# A nanobody against a loop and helix of an actinomycete thioredoxin

A loop phenylalanine is the most distinctive residue of this site on a thioredoxin from Actinomycetota, and the starting nanobody surrounds it with framework and CDR side chains. All structures and binding outcomes here come from computation, with no laboratory measurement.

Target sequence: MGLRSIDSPRRRPAPTTAHLTDSAGVTHVLTLEPRTLIVAVKSNCDGCRPFVEDLSIEFSDWRLIVVTRDPKPPEAGHRTVWFAPELMDDLEVVSAPFFVALDGSPLNVVTEGVVFAPEQVAREISEF

Starting nanobody: EVQLVESGGGLVQAGGSLRLSCVASGITLGDGAYAWYRQPPGNERDWVATIMGRRTDYADSVKGRFTVSRDNAKNTLYLQMNSLEPEDTATYYCWDHSHDIWGQGTLVTVSS

Modelled complex:
């Protein structure tokens, strides 16, 4: 069993920067800030679909960044999915869909886990 | 060869109950993450319930009416659906998060 559940989050230091590569192959260096949600997705993943395709999804004041290990061409009308294998390694994310919530000063992983729907993420982060 | 096979669907009157089964073969159900989804006619597949270890979780639309469970001896996941409403009409699928495998689905039709 290599999956982390929402029941058993690990509070730990988070990376402070991320290399996010867009679909054109351009890498952006981003400073990670408090109240950031990282959602990992993958190819051929029906459970990931709401996080990519539903642009109306909002998580209160949390900034959403969707990442993958699978480089993909862009799709019109879909959310940007960043190629970010290093960030996923730093956060120890090995499955999808999976979320990691970053907050605090210094920046920490405050909760994380396997999820199946955006409403599960919304409920989990409502306590922070 | 890993397979999930759903069964137990059918036609039921509003207010009735059904229990769906999802039998796994090629894997042993355990501490993995498993879910039930449903696809209403003409709509996209929506999450219904999750079971992961001892933890369960439910979409708001089914909370209090549906219960997900696992019987390790029978290598089977269950979805107990009570107080069924016409809006519950859908093809129901089980999903194994660890292996990224879906069943073929079982149709549930709830008539008024």
């Amino acid at each position: 069993m290599g999956l982390r559940s929402i029941d058993s989050p690990r509070r730990r230091p988070a990376p402070t920067t991320a290399h996010l590569t867009d679909s054109a192959g351009v890498t952006h260096v981003l400073t990670l800030e408090p109240r950031t949600l990282i959602v990992a997705v993958k190819s051929n993943c029906d459970g990931c679909r709401p996080f990519v395709e539903d642009l109306s999804i909002e998580f209160s004041d949390w900034r959403l960044i969707v990442v993958t290990r699978d480089p993909k061409p862009p799709e019109a009308g879909h959310r940007t999915v960043w190629f970010a294998p290093e960030l996923m390694d730093d956060l120890e994310v090995v499955s999808a869909p999976f979320f990691v919530a970053l907050d605090g000063s210094p920046l920490n992983v405050v909760t994380e886990g396997v999820v199946f729907a955006p409403e599960q993420v919304a409920r989990e982060i409502s306590e922070f | 060869e890993v397979q999930l096979v759903e069964s137990g669907g059918g036609l039921v009157q509003a207010g009735g109950s059904l229990r769906l089964s999802c039998v796994a073969s090629g894997i042993t159900l355990g501490d993995g993450a498993y879910a039930w989804y449903r696809q209403p006619p003409g709509n996209e597949r929506d999450w219904v319930a999750t079971i992961m270890g001892r933890r369960t979780d439910y979409a708001d639309s089914v909370k209090g009416r549906f219960t997900v469970s696992r019987d390790n001896a029978k290598n089977t996941l269950y979805l107990q659906m009570n107080s069924l409403e016409p809006e519950d009409t859908a093809t129901y699928y089980c999903w194994d998060h660890s292996h990224d495998i879906w069943g073929q689905g079982t149709l549930v039709t709830v008539s008024s």

Numbering is sequential along each chain and follows no antibody scheme. The phenylalanine is target F116, and the helix after it presents E119, Q120 and R123 to the binder. Each variant is built on, and compared with, the incumbent, the best design up to that point. Replacements are always in the binder.

## CDR2 beside the target helix

Y58D replaces a CDR2 tyrosine that meets target R123 through a backbone hydrogen bond. The predicted verdict is an improved binder, and the variant becomes the incumbent. D58 makes the same backbone bond, so the contacts leave the gain unexplained.

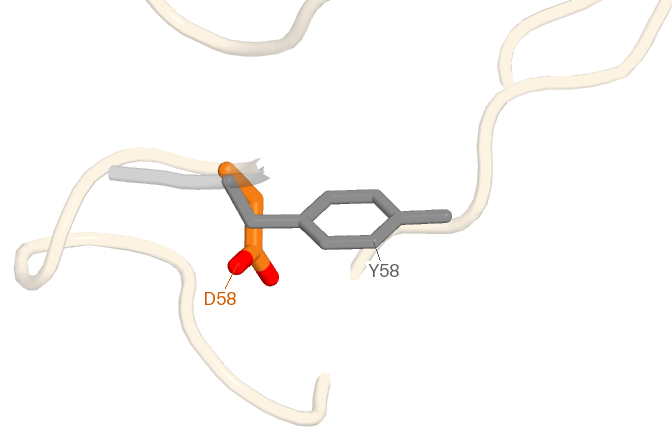
Y58D, with no target residue near enough to draw; close-ups show the old side chain in gray, the new one in orange and target residues in blue. Each close-up shows one of several predicted models, with close polar atoms joined by dashes; the text goes by what most predictions agree on, which may be fewer bonds.

T50S removes a methyl group from a CDR2 residue lying against target F116. Following this replacement, the complex shows improved predicted binding, and S50 is carried forward. Serine keeps the F116 contact and adds a hydrogen bond to target Q120, perhaps because the smaller side chain can orient its hydroxyl more freely.

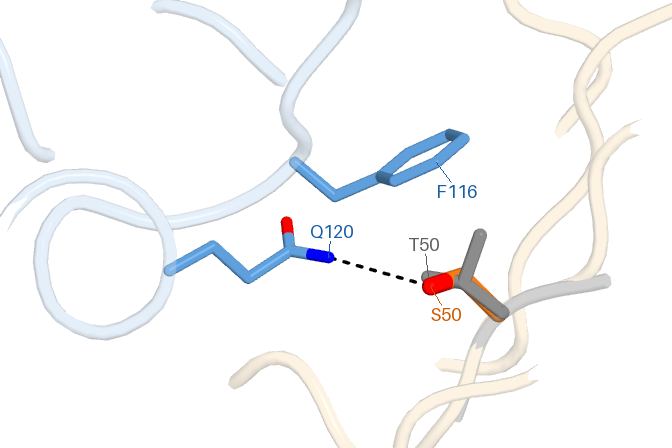
T50S with target F116 and Q120.

D58L puts a hydrophobic side chain in place of the aspartate whose backbone bonds to target R123. The change is predicted to be neutral for binding, and D58 stays. Leucine preserves the bond, and the tie suggests that negative charge is not required here.

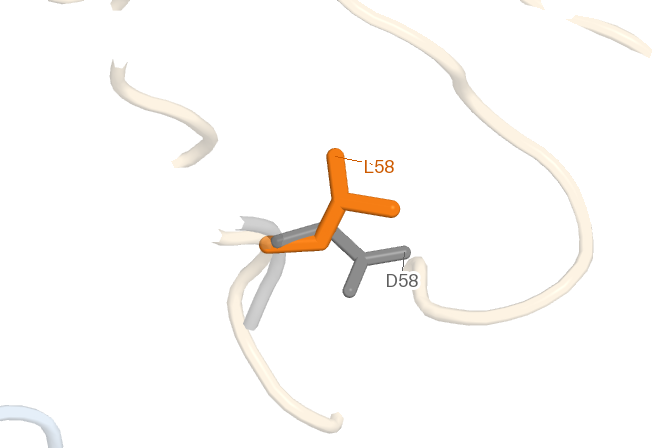
D58L, with no target residue near enough to draw.

## CDR3 at the target loops

H97V replaces a histidine that touches target S95, A96, V114 and F116 and hydrogen-bonds to the backbone of target A96 and P97. In its presence, modelled binding appears diminished, so H97 remains. Valine reaches only target L3 and F116, and binder A33 also loses contact with F116. A short, nonpolar side chain probably cannot fill this space or replace the hydrogen bonds.

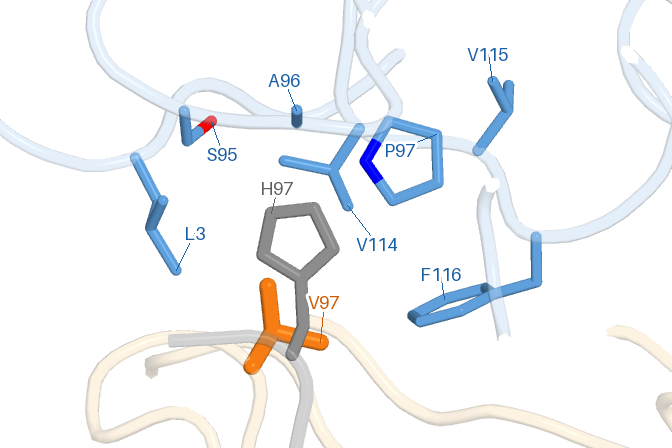
H97V with target L3, S95, A96, P97, V114 and F116.

## Around target Q120 and F116

D57F replaces a CDR2 aspartate that hydrogen-bonds to target Q120. The prediction is a far looser binder than the incumbent, and the variant is dropped. F57 rests against target I6, while binder R55 loses its own contact there. The ring apparently offers little in exchange for the polar bond.

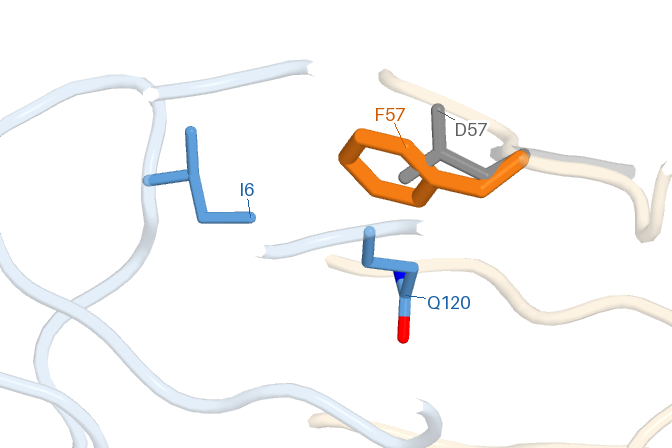
D57F with target I6 and Q120.

D57P substitutes proline for the same partner of target Q120. Next to the incumbent, this variant is predicted to bind worse, and it is set aside. Proline only grazes target Q120 and R123, and its side chain cannot hydrogen-bond. Binder R55 gains a salt bridge to target E124, which may soften the loss.

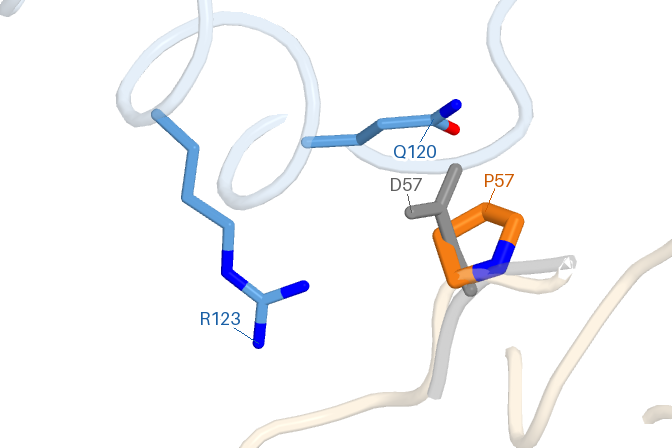
D57P with target Q120 and R123.

Y34M and D57A together replace a CDR1 tyrosine at the fringe of target F116 and the aspartate bonded to target Q120. The computed verdict is a severely impaired binder, and neither is kept. M34 remains marginal to F116, and A57 merely brushes target Q120 and R123. The missing hydrogen bond is a plausible cause, although the two effects cannot be separated.

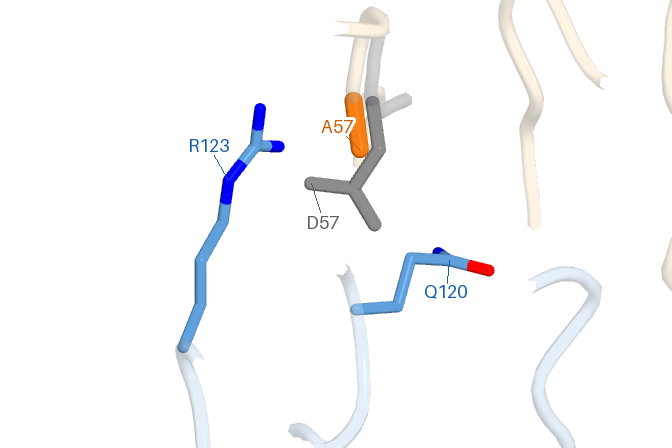
D57A with target Q120 and R123.

S50F puts an aromatic ring in place of the serine that touches target F116 and bonds to Q120. Following the change, the complex shows greatly impaired predicted binding, so S50 stays. The variant has no reliable placement on the target and hence no contacts to interpret. Crowding beside F116 is a reasonable inference.

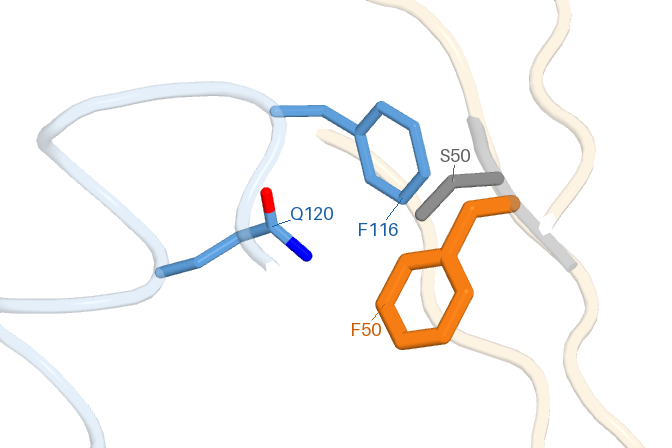
S50F with target F116 and Q120.

S50K gives the same position, between target F116 and Q120, a long cationic side chain. The change is predicted to be strongly destabilizing for binding and is discarded. The binding orientation is again uncertain. Lysine may be too long for the space, and burying its charge would add a cost.

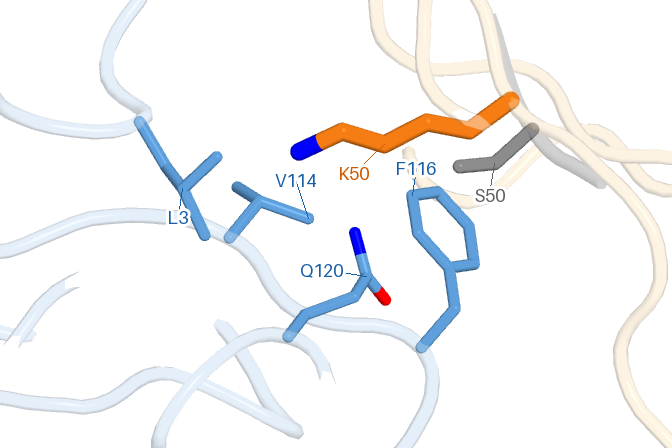
S50K with target L3, V114, F116 and Q120.

M52I and D100E are introduced together. In CDR2, M52 touches target L3, S5 and V114, while in CDR3, D100 lies against target K42. In the presence of both, modelled binding appears enhanced, and the pair enters the incumbent.

I52 contacts target S5 and F116, and E100 forms a salt bridge with K42. Binder H97 trades its hydrogen bond to the backbone of target A96 for one to S95. Binder A33 and W95 lose their contacts with target F116 and P97, respectively. Branched packing beside F116 and glutamate's longer reach could each help, but neither can be credited alone.

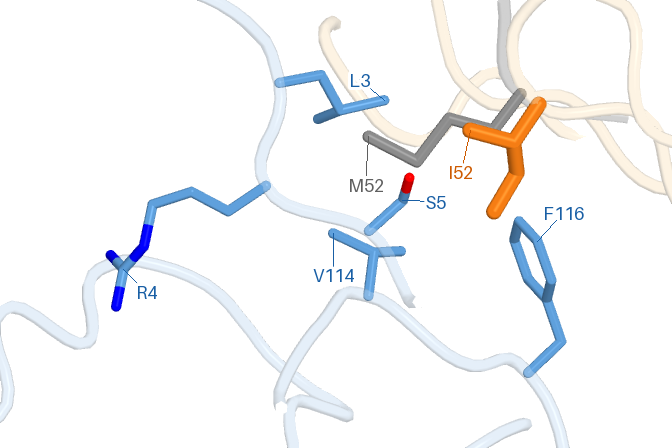
M52I with target L3, R4, S5, V114 and F116.

S50I places a branched hydrophobic residue where serine meets target F116 and Q120. The binder is predicted to be much looser than the incumbent, which retains S50. No dependable arrangement of the complex emerges. Isoleucine adds bulk and removes the hydroxyl, and either could account for the result.

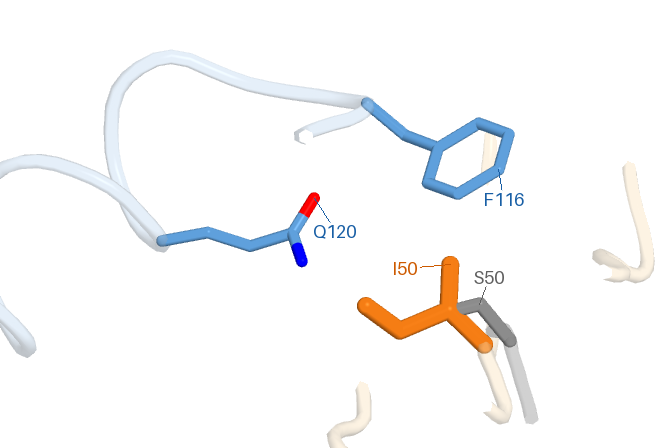
S50I with target F116 and Q120.

## The interface rim

G32S and A59V alter a CDR1 glycine that skims target L3 and a CDR2 alanine that skims target E119 and R123. Next to the incumbent, the variant is predicted to bind about equally well, and it is not adopted. Both new residues remain peripheral, which may explain the tie. Binder A33 regains contact with target F116 without evident benefit.

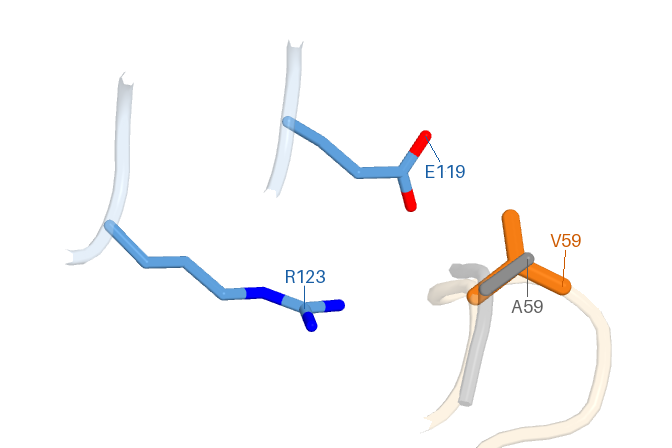
A59V, from the variant with G32S, with target E119 and R123.

D31L with A59V changes a CDR1 aspartate in slight contact with target L3, along with the same alanine near target E119 and R123. The predicted verdict is a roughly equivalent binder, leaving the incumbent in place. L31 makes no persistent contact, V59 stays marginal, and binder I52 loses its contact with target S5. These rim positions seem to contribute little.

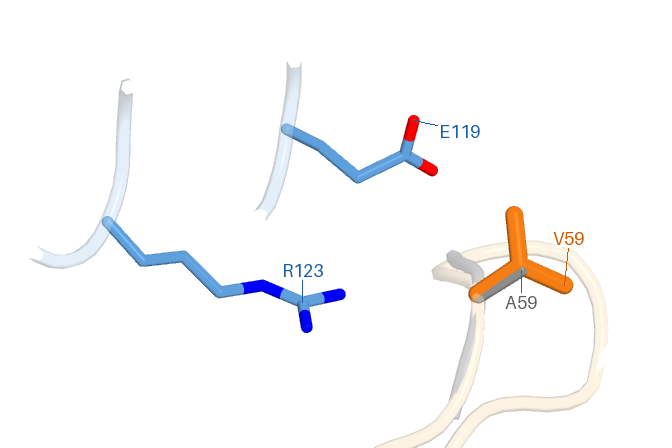
A59V, from the variant with D31L, with target E119 and R123.

## CDR2 along the helix face

S50T restores the original threonine in place of the serine touching target F116 and bonded to Q120. Following the reversion, the complex shows impaired predicted binding, and serine is retained. T50 still touches F116, as binder A33 now does, but the Q120 bond disappears. A hydroxyl alone is apparently insufficient, and even one extra methyl may misalign it.

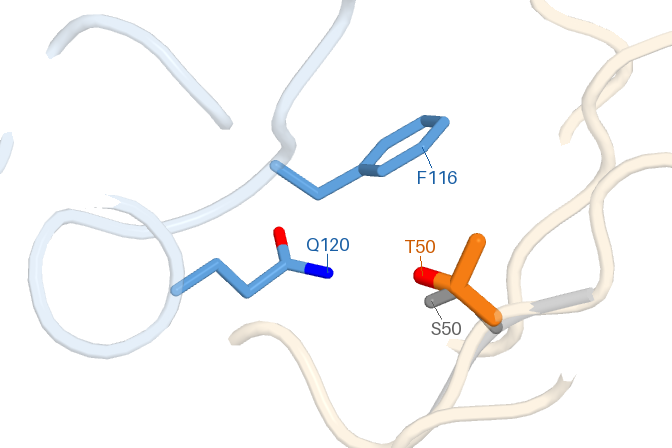
S50T with target F116 and Q120.

D58K reverses the charge of the residue whose backbone bonds to target R123. The change is predicted to destabilize binding and is not kept. The backbone bond survives, so direct contacts do not account for the decline. Longer-range repulsion from R123 is one possibility.

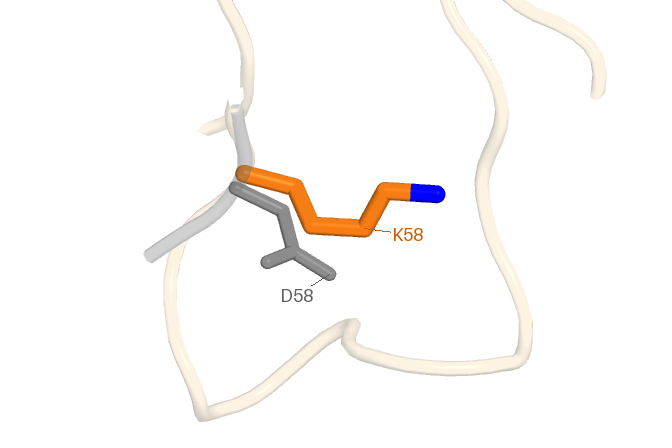
D58K, with no target residue near enough to draw.

D57F is tested again in the present incumbent, where D57 both hydrogen-bonds to target Q120 and forms a salt bridge with R123. In its presence, modelled binding appears sharply diminished, and D57 stays. F57 lies against target I6 and Q120, and binder A33 touches target F116. These contacts seem a poor substitute for the lost polar interactions.

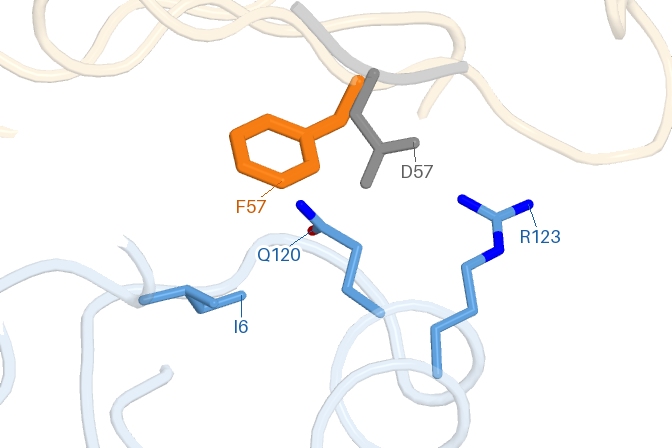
D57F with target I6, Q120 and R123.

D58E lengthens the acidic residue that meets target R123 through its backbone. The binder is predicted to be about on par with the incumbent, so D58 remains. E58 keeps both the bond and the charge, and the exact side-chain length appears unimportant.

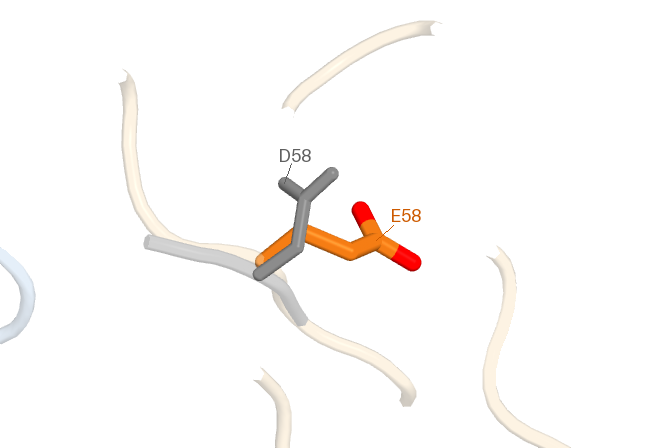
D58E, with no target residue near enough to draw.

D57T puts a neutral hydroxyl residue in place of the carboxylate that engages target Q120 and R123. Next to the incumbent, the variant is predicted to bind worse and is dropped. Threonine keeps a hydrogen bond to Q120 but cannot form the salt bridge, and binder R45 loses packing against target D46. This suggests that the charge at position 57 matters in addition to the hydrogen bond.

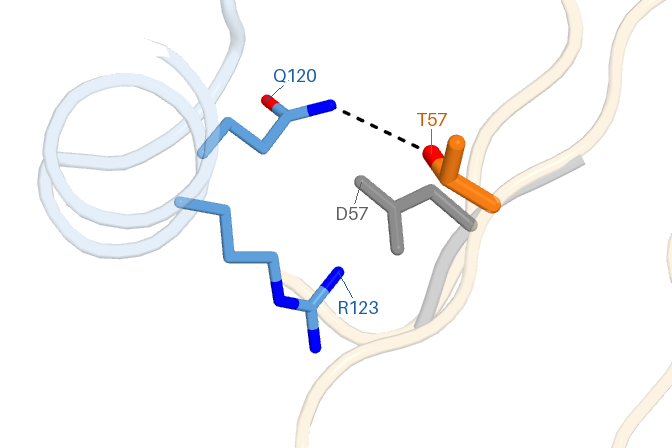
D57T with target Q120 and R123.

## The CDR3 contact with target S95 and V114

H97W enlarges the ring of a residue that now hydrogen-bonds to target S95 and touches V114 and F116. The computed verdict is an approximately equivalent binder, and H97 stays. Tryptophan spreads across target L3, S95, A96, F98, V114 and F116 and bonds to the backbone of target A96 and P97. Binder E100 gains a hydrogen bond to S95. Unlike valine, both rings can pack broadly and donate a hydrogen bond, which may be why both are tolerated. The wider footprint brings no predicted gain.

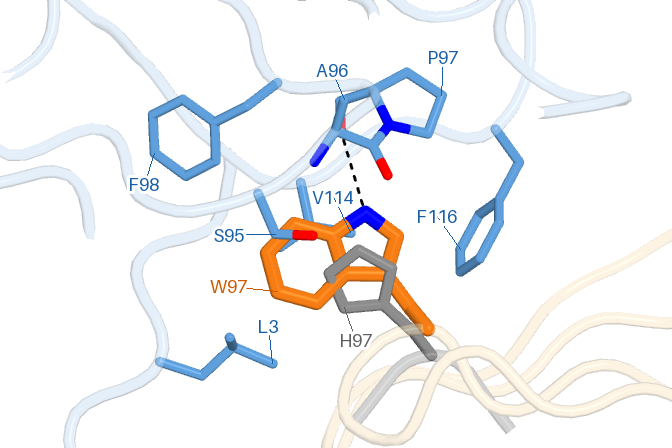
H97W with target L3, S95, A96, P97, F98, V114 and F116.

## What the predictions favor at this site

The best design overall carries T50S, M52I, Y58D and D100E. It is predicted to bind far better than the starting nanobody, and its interface is modelled with confidence.

Final sequence: EVQLVESGGGLVQAGGSLRLSCVASGITLGDGAYAWYRQPPGNERDWVASIIGRRTDDADSVKGRFTVSRDNAKNTLYLQMNSLEPEDTATYYCWDHSHEIWGQGTLVTVSS

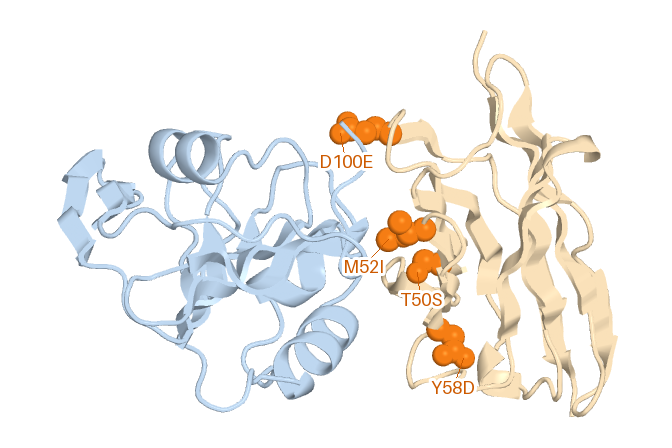
The final complex, with the target in pale blue, the binder in pale orange and side chains that differ from the start as orange spheres.

The predictions favor enclosing target F116 with binder A35, Y37, W47, S50, I52, W95 and H97. Position 50 calls for a very small polar side chain that also bonds to target Q120, and serine is the best tested. Position 57 calls for aspartate, which engages both target Q120 and R123. Position 97 accepts a ring with a hydrogen-bond donor, either histidine or tryptophan. Position 58 interacts through its backbone, with aspartate, glutamate and leucine faring alike. I52 and E100, the latter paired with target K42, are supported only in combination.

Salt bridges also join binder E44 and D46 to target R49, binder R45 to target D46, binder R55 to target D7, and binder D60 to target R123. These binder residues are never varied, so their individual importance is unknown.

The predictions argue against side chains larger than serine at 50, loss of the carboxylate at 57, lysine or tyrosine at 58, and valine at 97. The replacements tested at rim positions 31, 32 and 59 offer no predicted advantage.